The target was the Toprim domain of recombination protein RecR from Desulfosudis oleivorans.

Target sequence: SLLCVVEGPTEVMAIEKTAAFKGVYHVLHGVLSPMDGIGPDDIRIRELVDRVKKGIVKEIVLATDTRVEGEATAAYLVEVLKPFPVTVTRIASGMP

Starting minibinder sequence: MPRHIFEGSEDPDAPFTDEEIRERARELKREIEASGGELIINNPKGSIEEAFRIFLLVREVLQQ

Predicted complex (target, then binder):
Amino acid sequence: SLLCVVEGPTEVMAIEKTAAFKGVYHVLHGVLSPMDGIGPDDIRIRELVDRVKKGIVKEIVLATDTRVEGEATAAYLVEVLKPFPVTVTRIASGMP
Amino acid sequence: MPRHIFEGSEDPDAPFTDEEIRERARELKREIEASGGELIINNPKGSIEEAFRIFLLVREVLQQ
Repeated sequence: SLLCVVEGPTEVMAIEKTAAFKGVYHVLHGVLSPMDGIGPDDIRIRELVDRVKKGIVKEIVLATDTRVEGEATAAYLVEVLKPFPVTVTRIASGMP
Repeated sequence: MPRHIFEGSEDPDAPFTDEEIRERARELKREIEASGGELIINNPKGSIEEAFRIFLLVREVLQQ
């Protein structure tokens, strides 16, 4: 089971255009932003961890953009997900 | 912890072909098998659609 973590629903639409992804999505609905006071409790990270704890997810792809907040979010998630037996891949892409 | 990076095309109008991606993925597979570590798809000049295409092709090779 492959889970794709994205920052918002716009990214789901973009990935669906590939017509090739057969996995499921987790939408964070935000990014970590120390400048804006947005921490891990303000976006859907706990829900992601709860899904992973169930043991059904084997692979995770972190599909963030290249902005600083996207990179910070991905880095945080890699650390939080380390204790679980999942393979984590990170994608960094520009916007079209 | 080692990082194994697929670098996407520098020219968004000239994306890598499927076989070019698979060739690089086979190199990455050998590197990952030798040292462990994480895979990163770095495609800052291209679209998320292209980055995801690359990821799926690389993943296919790694799972062979």

All structures and outcomes described here were predicted by computation, and none was verified by measurement.

## Round 1: Arg59 to valine

The first swap put valine in place of Arg59, in the binder's second helix. The arginine lay against target Leu2 and formed a salt bridge with target Glu59.

The swap was predicted to be very harmful, and the starting design remained the parent. The variant could not be placed reliably on the target. A short, uncharged valine cannot form the salt bridge and is poorly suited to a helix, and either shortcoming may have contributed.

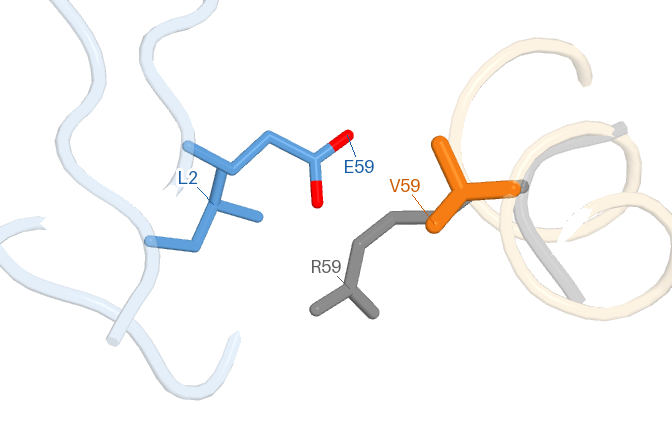
Valine in place of binder Arg59, with the old side chain in gray, the new one in orange, and target Leu2 and Glu59 in blue. These views use one predicted model apiece and draw its polar contacts as dashes; the discussion ignores those that don't recur across predictions.

## Round 2: Ile40 to valine

On the binder's second strand, valine took the place of Ile40, which only grazed target Arg90.

This change was predicted to be helpful, and the variant became the parent. Val40 rested more fully against Arg90. Valine keeps the branched beta carbon that favors a strand, and its smaller size probably allowed a closer fit beside the arginine.

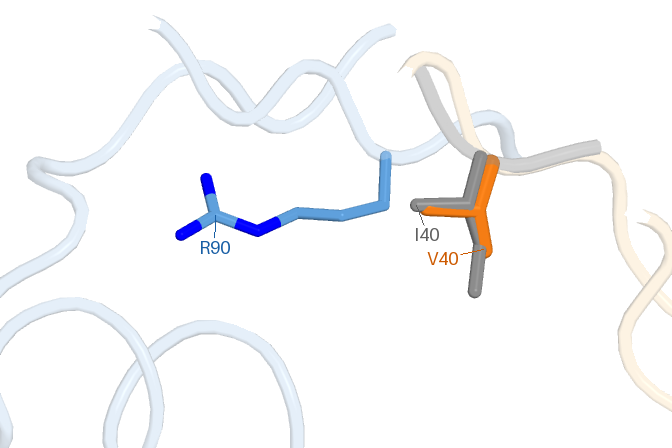
Valine in place of binder Ile40, beside target Arg90.

## Round 3: Ile41 to leucine

Leucine was tried in place of Ile41, the next residue along the strand. The isoleucine leaned on target Ile91, while its backbone hydrogen-bonded to the backbones of target Arg90 and Ala92.

The predicted effect was very harmful, so the parent was kept. Leu41 made the same contacts, which therefore did not explain the result. One possibility is that the strand pairing depended on the shape and beta branching of isoleucine.

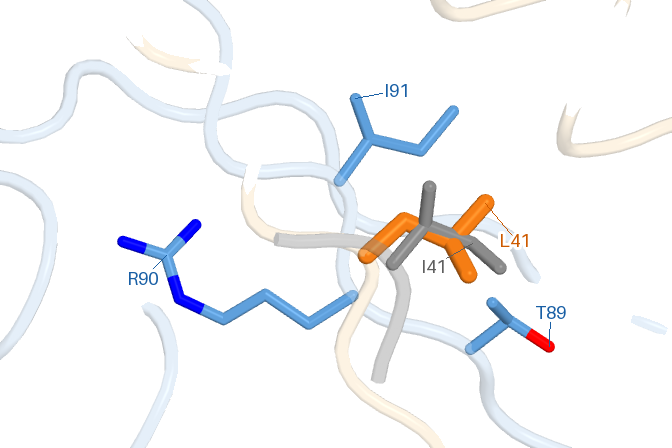
Leucine in place of binder Ile41, with target Thr89, Arg90 and Ile91.

## Round 4: Asn43 to arginine

Farther along the strand, arginine replaced Asn43, whose backbone paired with target Ala92 and Gly94.

Predicted to be harmful, the swap was dropped. Arg43 reached target Thr66 and kept the bond to Ala92, but lost the one to Gly94, which bonded to binder Asn42 instead. Binder Gly46 also lost its hydrogen bond to target Ser93, and binder Phe55 came away from target Ile91. Accommodating the long side chain may have shifted the binder.

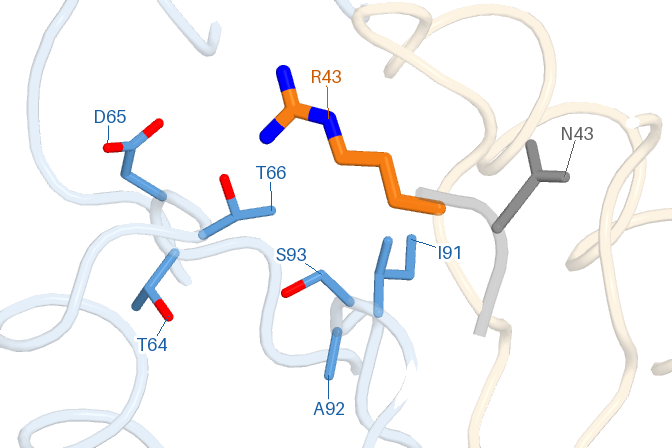
Arginine in place of binder Asn43, near target residues including Thr66, Ile91, Ala92 and Ser93.

## Round 5: Phe55 to asparagine

This round put asparagine in place of Phe55 in the second helix, where the ring covered target Leu2, Val61, Thr89 and Ile91.

The change was predicted to be severely harmful, and phenylalanine stayed. Of those partners, Asn55 retained only Ile91. New contacts appeared elsewhere, from binder Met1 to target Val78 and Lys82 and from binder Glu38 to Val78. They apparently could not compensate for leaving a small polar residue over a largely hydrophobic patch.

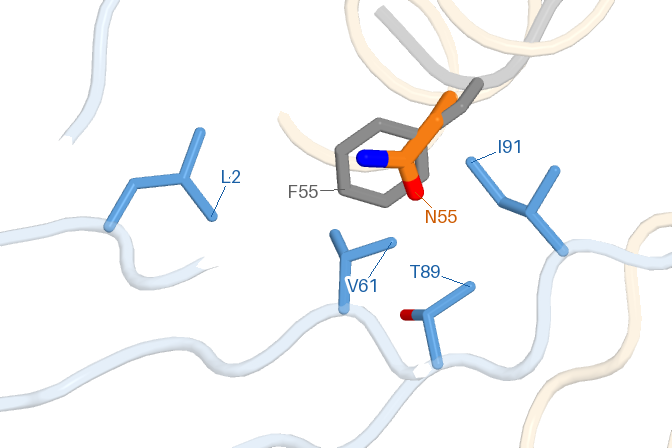
Asparagine in place of binder Phe55, facing target Leu2, Val61, Thr89 and Ile91.

## Round 6: Gly46 to threonine

In the loop joining the binder's second strand to its second helix, threonine replaced Gly46, whose backbone hydrogen-bonded to target Ser93.

The parent was retained, because the swap was predicted to be very harmful. Thr46 lacked that bond and merely brushed target Ser93 and Gly94. Glycine tolerates backbone angles that are costly for a branched residue, and the loop may have needed that freedom.

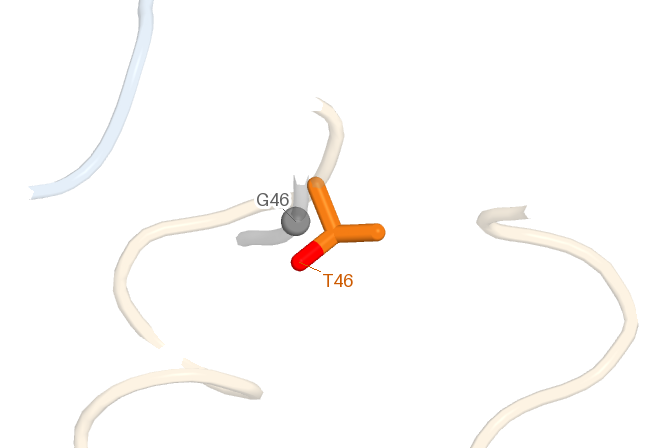
Threonine in place of binder Gly46, with no target residue near enough to be drawn.

## Round 7: Arg59 to valine

Valine in place of Arg59 came up again, now in the parent carrying Val40. The arginine still touched target Leu2 and paired its charge with target Glu59.

Once more the swap was predicted to be very harmful and was discarded. No dependable arrangement of the complex emerged, suggesting that the gain on the strand had not made this arginine dispensable.

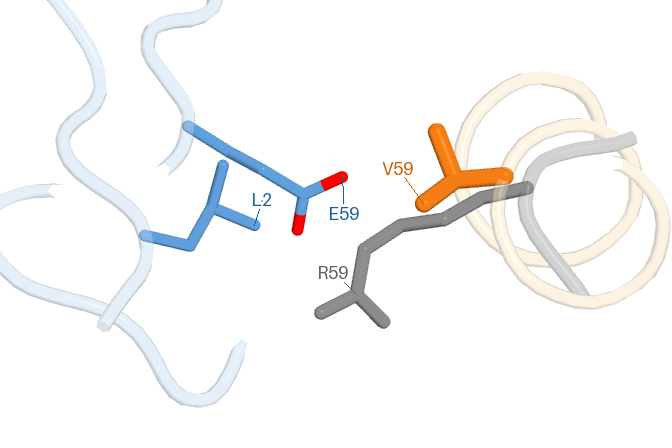
Valine in place of binder Arg59, beside target Leu2 and Glu59.

## Round 8: Val40 to tryptophan

The next swap put tryptophan in place of Val40, the strand residue resting against target Arg90.

It was predicted to be harmful, and valine was carried forward. Trp40 still lay against Arg90, but the hydrogen bond from binder Gly46 to target Ser93 disappeared. Since valine outperformed both isoleucine and tryptophan, this position seemed to prefer a compact side chain.

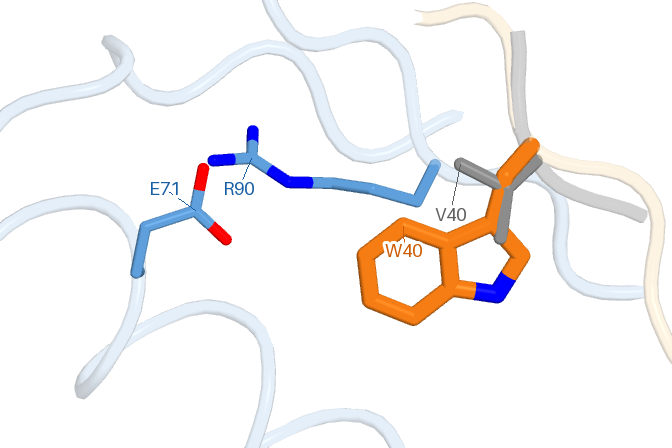
Tryptophan in place of binder Val40, with target Glu71 and Arg90.

## Round 9: Ile41 to glutamine

Glutamine was introduced in place of Ile41, which contacted target Ile91 and joined the binder's strand to the backbone of target Arg90 and Ala92.

This was predicted to be highly harmful, leaving the parent unchanged. The variant's position on the target was too uncertain to assign contacts. Glutamine is polar and, like leucine, lacks beta branching, so it plausibly disturbed both the hydrophobic contact and the strand.

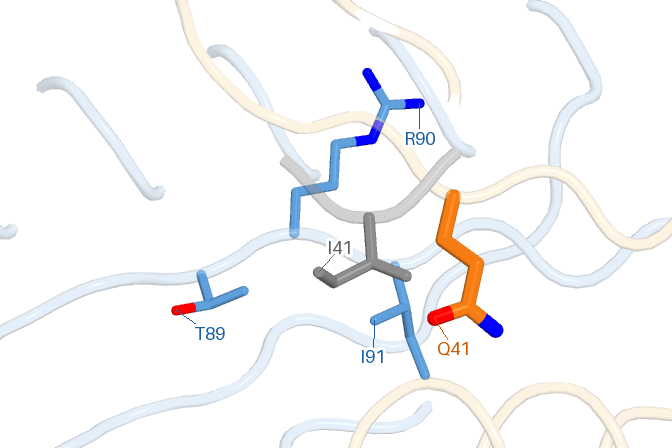
Glutamine in place of binder Ile41, near target Thr89, Arg90 and Ile91.

## Round 10: Glu49 to alanine

Early in the second helix, alanine replaced Glu49, which sat against Thr18 on a target helix.

The swap was predicted to be harmless, but it offered no clear gain and was not kept. Ala49 hardly reached Thr18, while binder Gly46 gained a backbone hydrogen bond with target Met95. Either the glutamate contributed little or the new bond offset its loss.

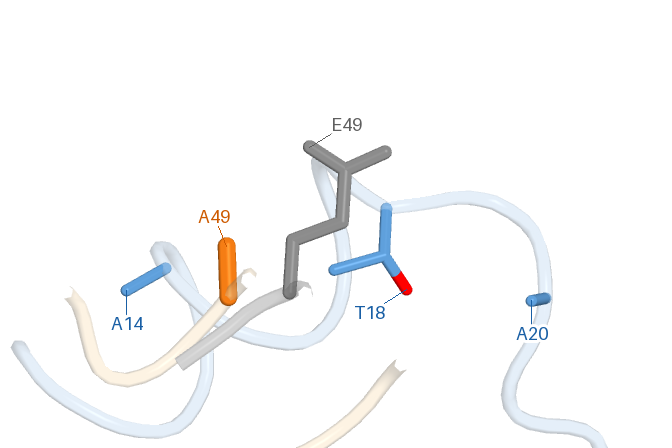
Alanine in place of binder Glu49, with target Ala14, Thr18 and Ala20.

## Round 11: Ala51 to histidine

Histidine went in place of Ala51, a residue of the same binder helix that lightly touched target Ile91 and Ser93.

The prediction was of a very harmful change, and alanine remained. His51 pressed against Ile91, but binder Ile41 lost its own contact there. Binder Val40 also parted from target Arg90, and binder Gly46 lost its bond to Ser93. The ring probably crowded a space suited to a methyl group.

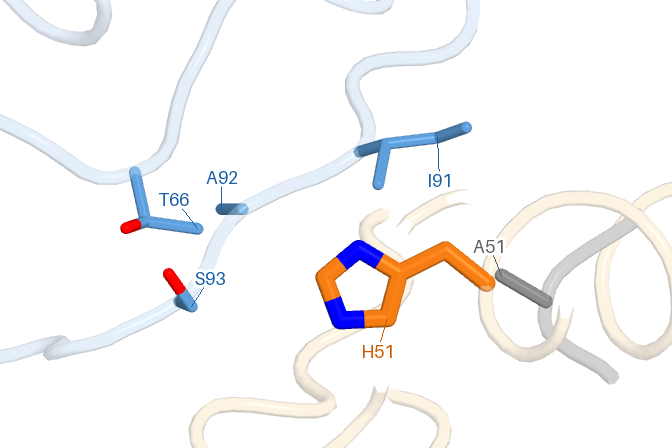
Histidine in place of binder Ala51, near target Thr66, Ile91, Ala92 and Ser93.

## Round 12: Leu39 to phenylalanine

Back on the strand, phenylalanine replaced Leu39, whose side chain met target Thr89 and whose backbone paired with target Arg90.

The swap was rejected, having been predicted to be very harmful. Phe39 kept the contact with Thr89 but lost the backbone hydrogen bond. The bulkier, more rigid side chain may have pried the strands apart at this end.

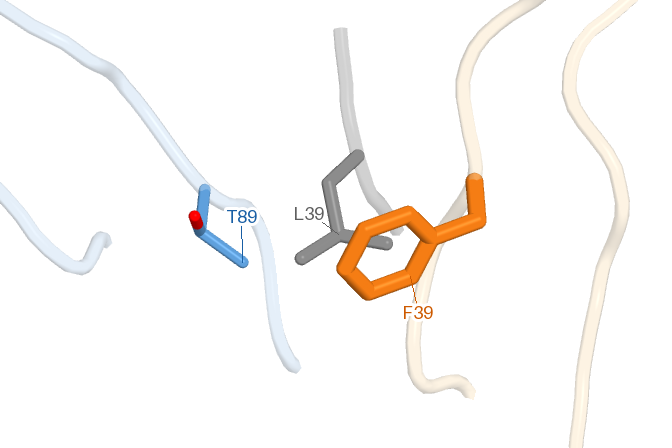
Phenylalanine in place of binder Leu39, beside target Thr89.

## Round 13: Phe52 to methionine

This round put methionine in place of Phe52, in the second helix. The ring sat among target Cys4, Ile15, Phe21 and Ile91.

The change was predicted to be helpful, and Met52 joined Val40 in the new parent. Methionine gave up Cys4 but kept the other partners. Along the helix, binder Ile48, Ala51 and Leu56 gained contacts with target Glu11, Ile91 and Phe21, respectively, although binder Gly46 lost its bond to target Ser93. A flexible hydrophobic side chain likely let the helix settle more closely.

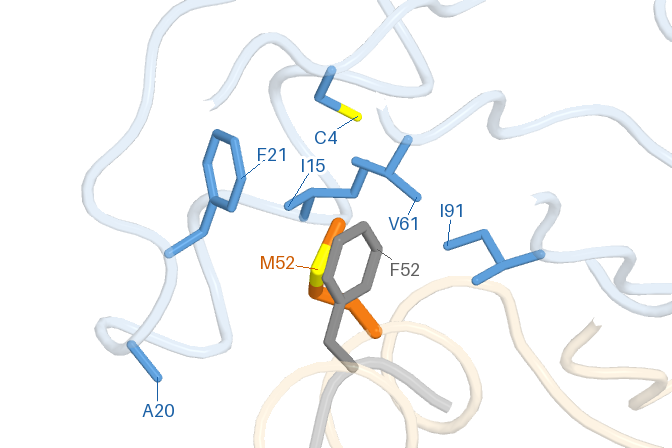
Methionine in place of binder Phe52, among target residues including Cys4, Ile15, Phe21 and Ile91.

## Round 14: Ile41 to methionine

Methionine was next tried in place of Ile41, which still touched target Ile91 and shared backbone hydrogen bonds with target Arg90 and Ala92.

Here it was predicted to be very harmful, and the parent stood. Met41 reached Ile91, but its backbone bonds were gone. Binder Leu39 also separated from target Thr89 and Arg90, and binder Asn43 lost its bond to Ala92. Leucine, glutamine and methionine all lack beta branching, which suggests that this feature helped hold the strand in position.

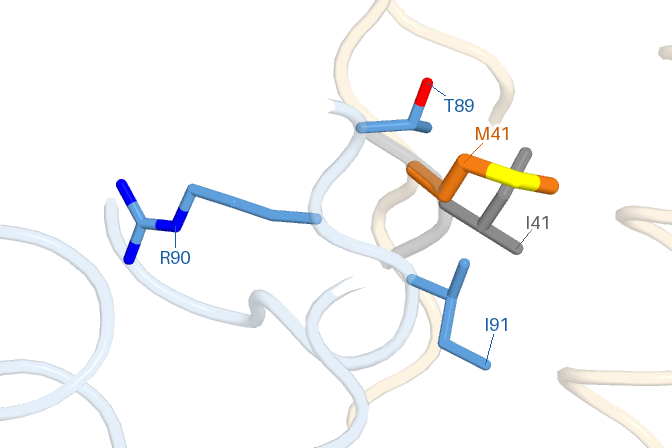
Methionine in place of binder Ile41, with target Thr89, Arg90 and Ile91.

## Round 15: Lys45 to glutamate

Glutamate in place of Lys45 reversed a charge in the binder's loop, where the lysine made only glancing contact with target Met95.

The reversal was predicted to be harmless, with no real benefit, so lysine stayed. Glu45 had no persistent partner on the target. This side chain probably lay too far outside the interface for its charge to matter much.

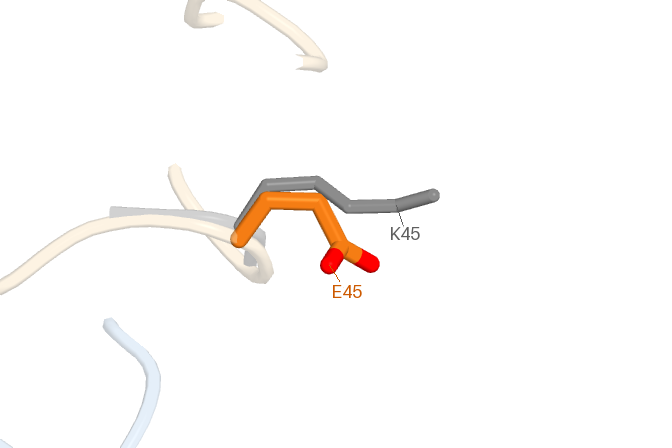
Glutamate in place of binder Lys45, with no target residue close enough to be shown.

## Round 16: Glu38 to leucine

Near the start of the second strand, leucine replaced Glu38, which skimmed target Val78 and Val88.

This swap was predicted to be helpful and was added to the parent. Leu38 nestled against target Val78, Val88 and Thr89, and the backbone of binder Ile48 gained a hydrogen bond to target Ser93. Leucine presumably covered the nonpolar valines without the cost of drawing a charged group out of water.

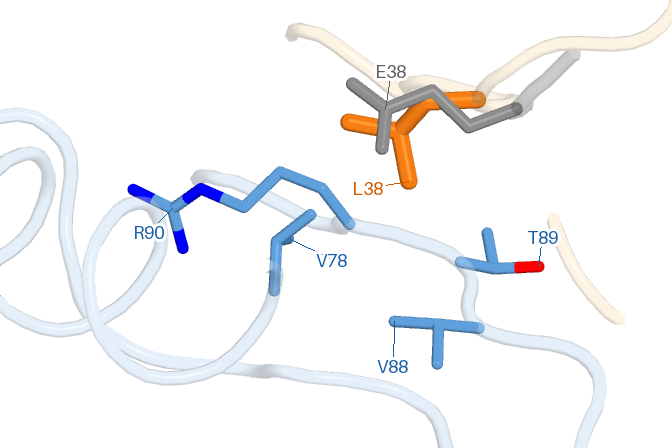
Leucine in place of binder Glu38, with target Val78, Val88, Thr89 and Arg90.

## Round 17: Gly46 to alanine

Alanine was put in place of Gly46, the loop residue that in this parent formed backbone hydrogen bonds with target Gly94 and Met95.

The added methyl group was predicted to be harmful, and glycine was retained. Ala46 kept the bond to Met95 but lost the one to Gly94. Together with the threonine result, this suggested that the loop favored a conformation most easily reached without a side chain.

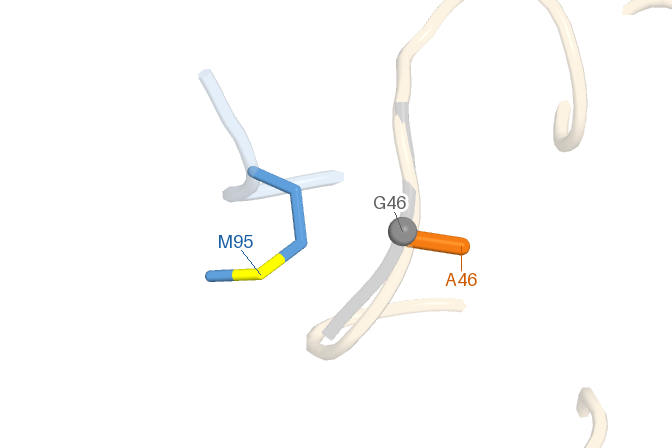
Alanine in place of binder Gly46, beside target Met95.

## The final design

The best design was the parent from round 16, with leucine in place of Glu38, valine in place of Ile40 and methionine in place of Phe52. Together these swaps were predicted to be very helpful relative to the start, and the interface was modelled with confidence.

Final sequence: MPRHIFEGSEDPDAPFTDEEIRERARELKREIEASGGLLVINNPKGSIEEAMRIFLLVREVLQQ

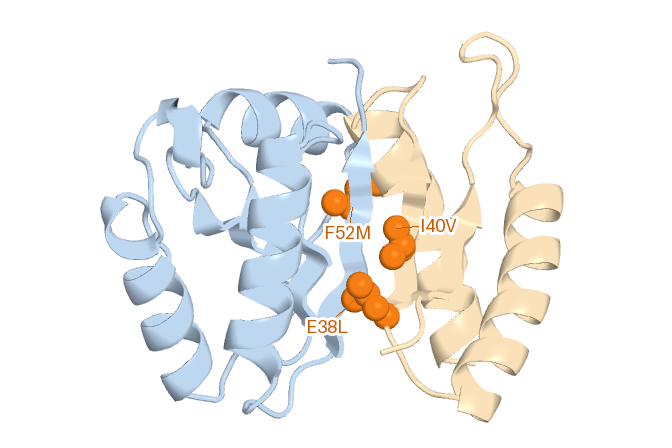
The final complex, with the target in pale blue, the binder in pale orange and the side chains that differ from the start as orange spheres.

## What the target wanted from a binder

The predictions favored a binder strand and loop that followed the target's backbone from Arg90 to Met95. On the binder, this meant hydrophobic Leu38 over target Val78 and Val88, leucine rather than phenylalanine at 39, compact valine at 40 and beta-branched isoleucine at 41. Asparagine was preferred to arginine at 43, and glycine to either alternative at 46.

The binder's second helix carried most of the remaining interface. There the predictions favored small Ala51 beside target Ile91, flexible Met52 against target Ile15 and Phe21, aromatic Phe55 over target Leu2 and Val61, and positively charged Arg59 opposite target Glu59. Binder positions 45 and 49 each tolerated the swap tried.

The changes to avoid, as modelled, were adding bulk along the paired strand or at 51, giving position 46 a side chain, and stripping away the ring at 55 or the arginine at 59. At position 41, even a swap as conservative as leucine was predicted to be very harmful.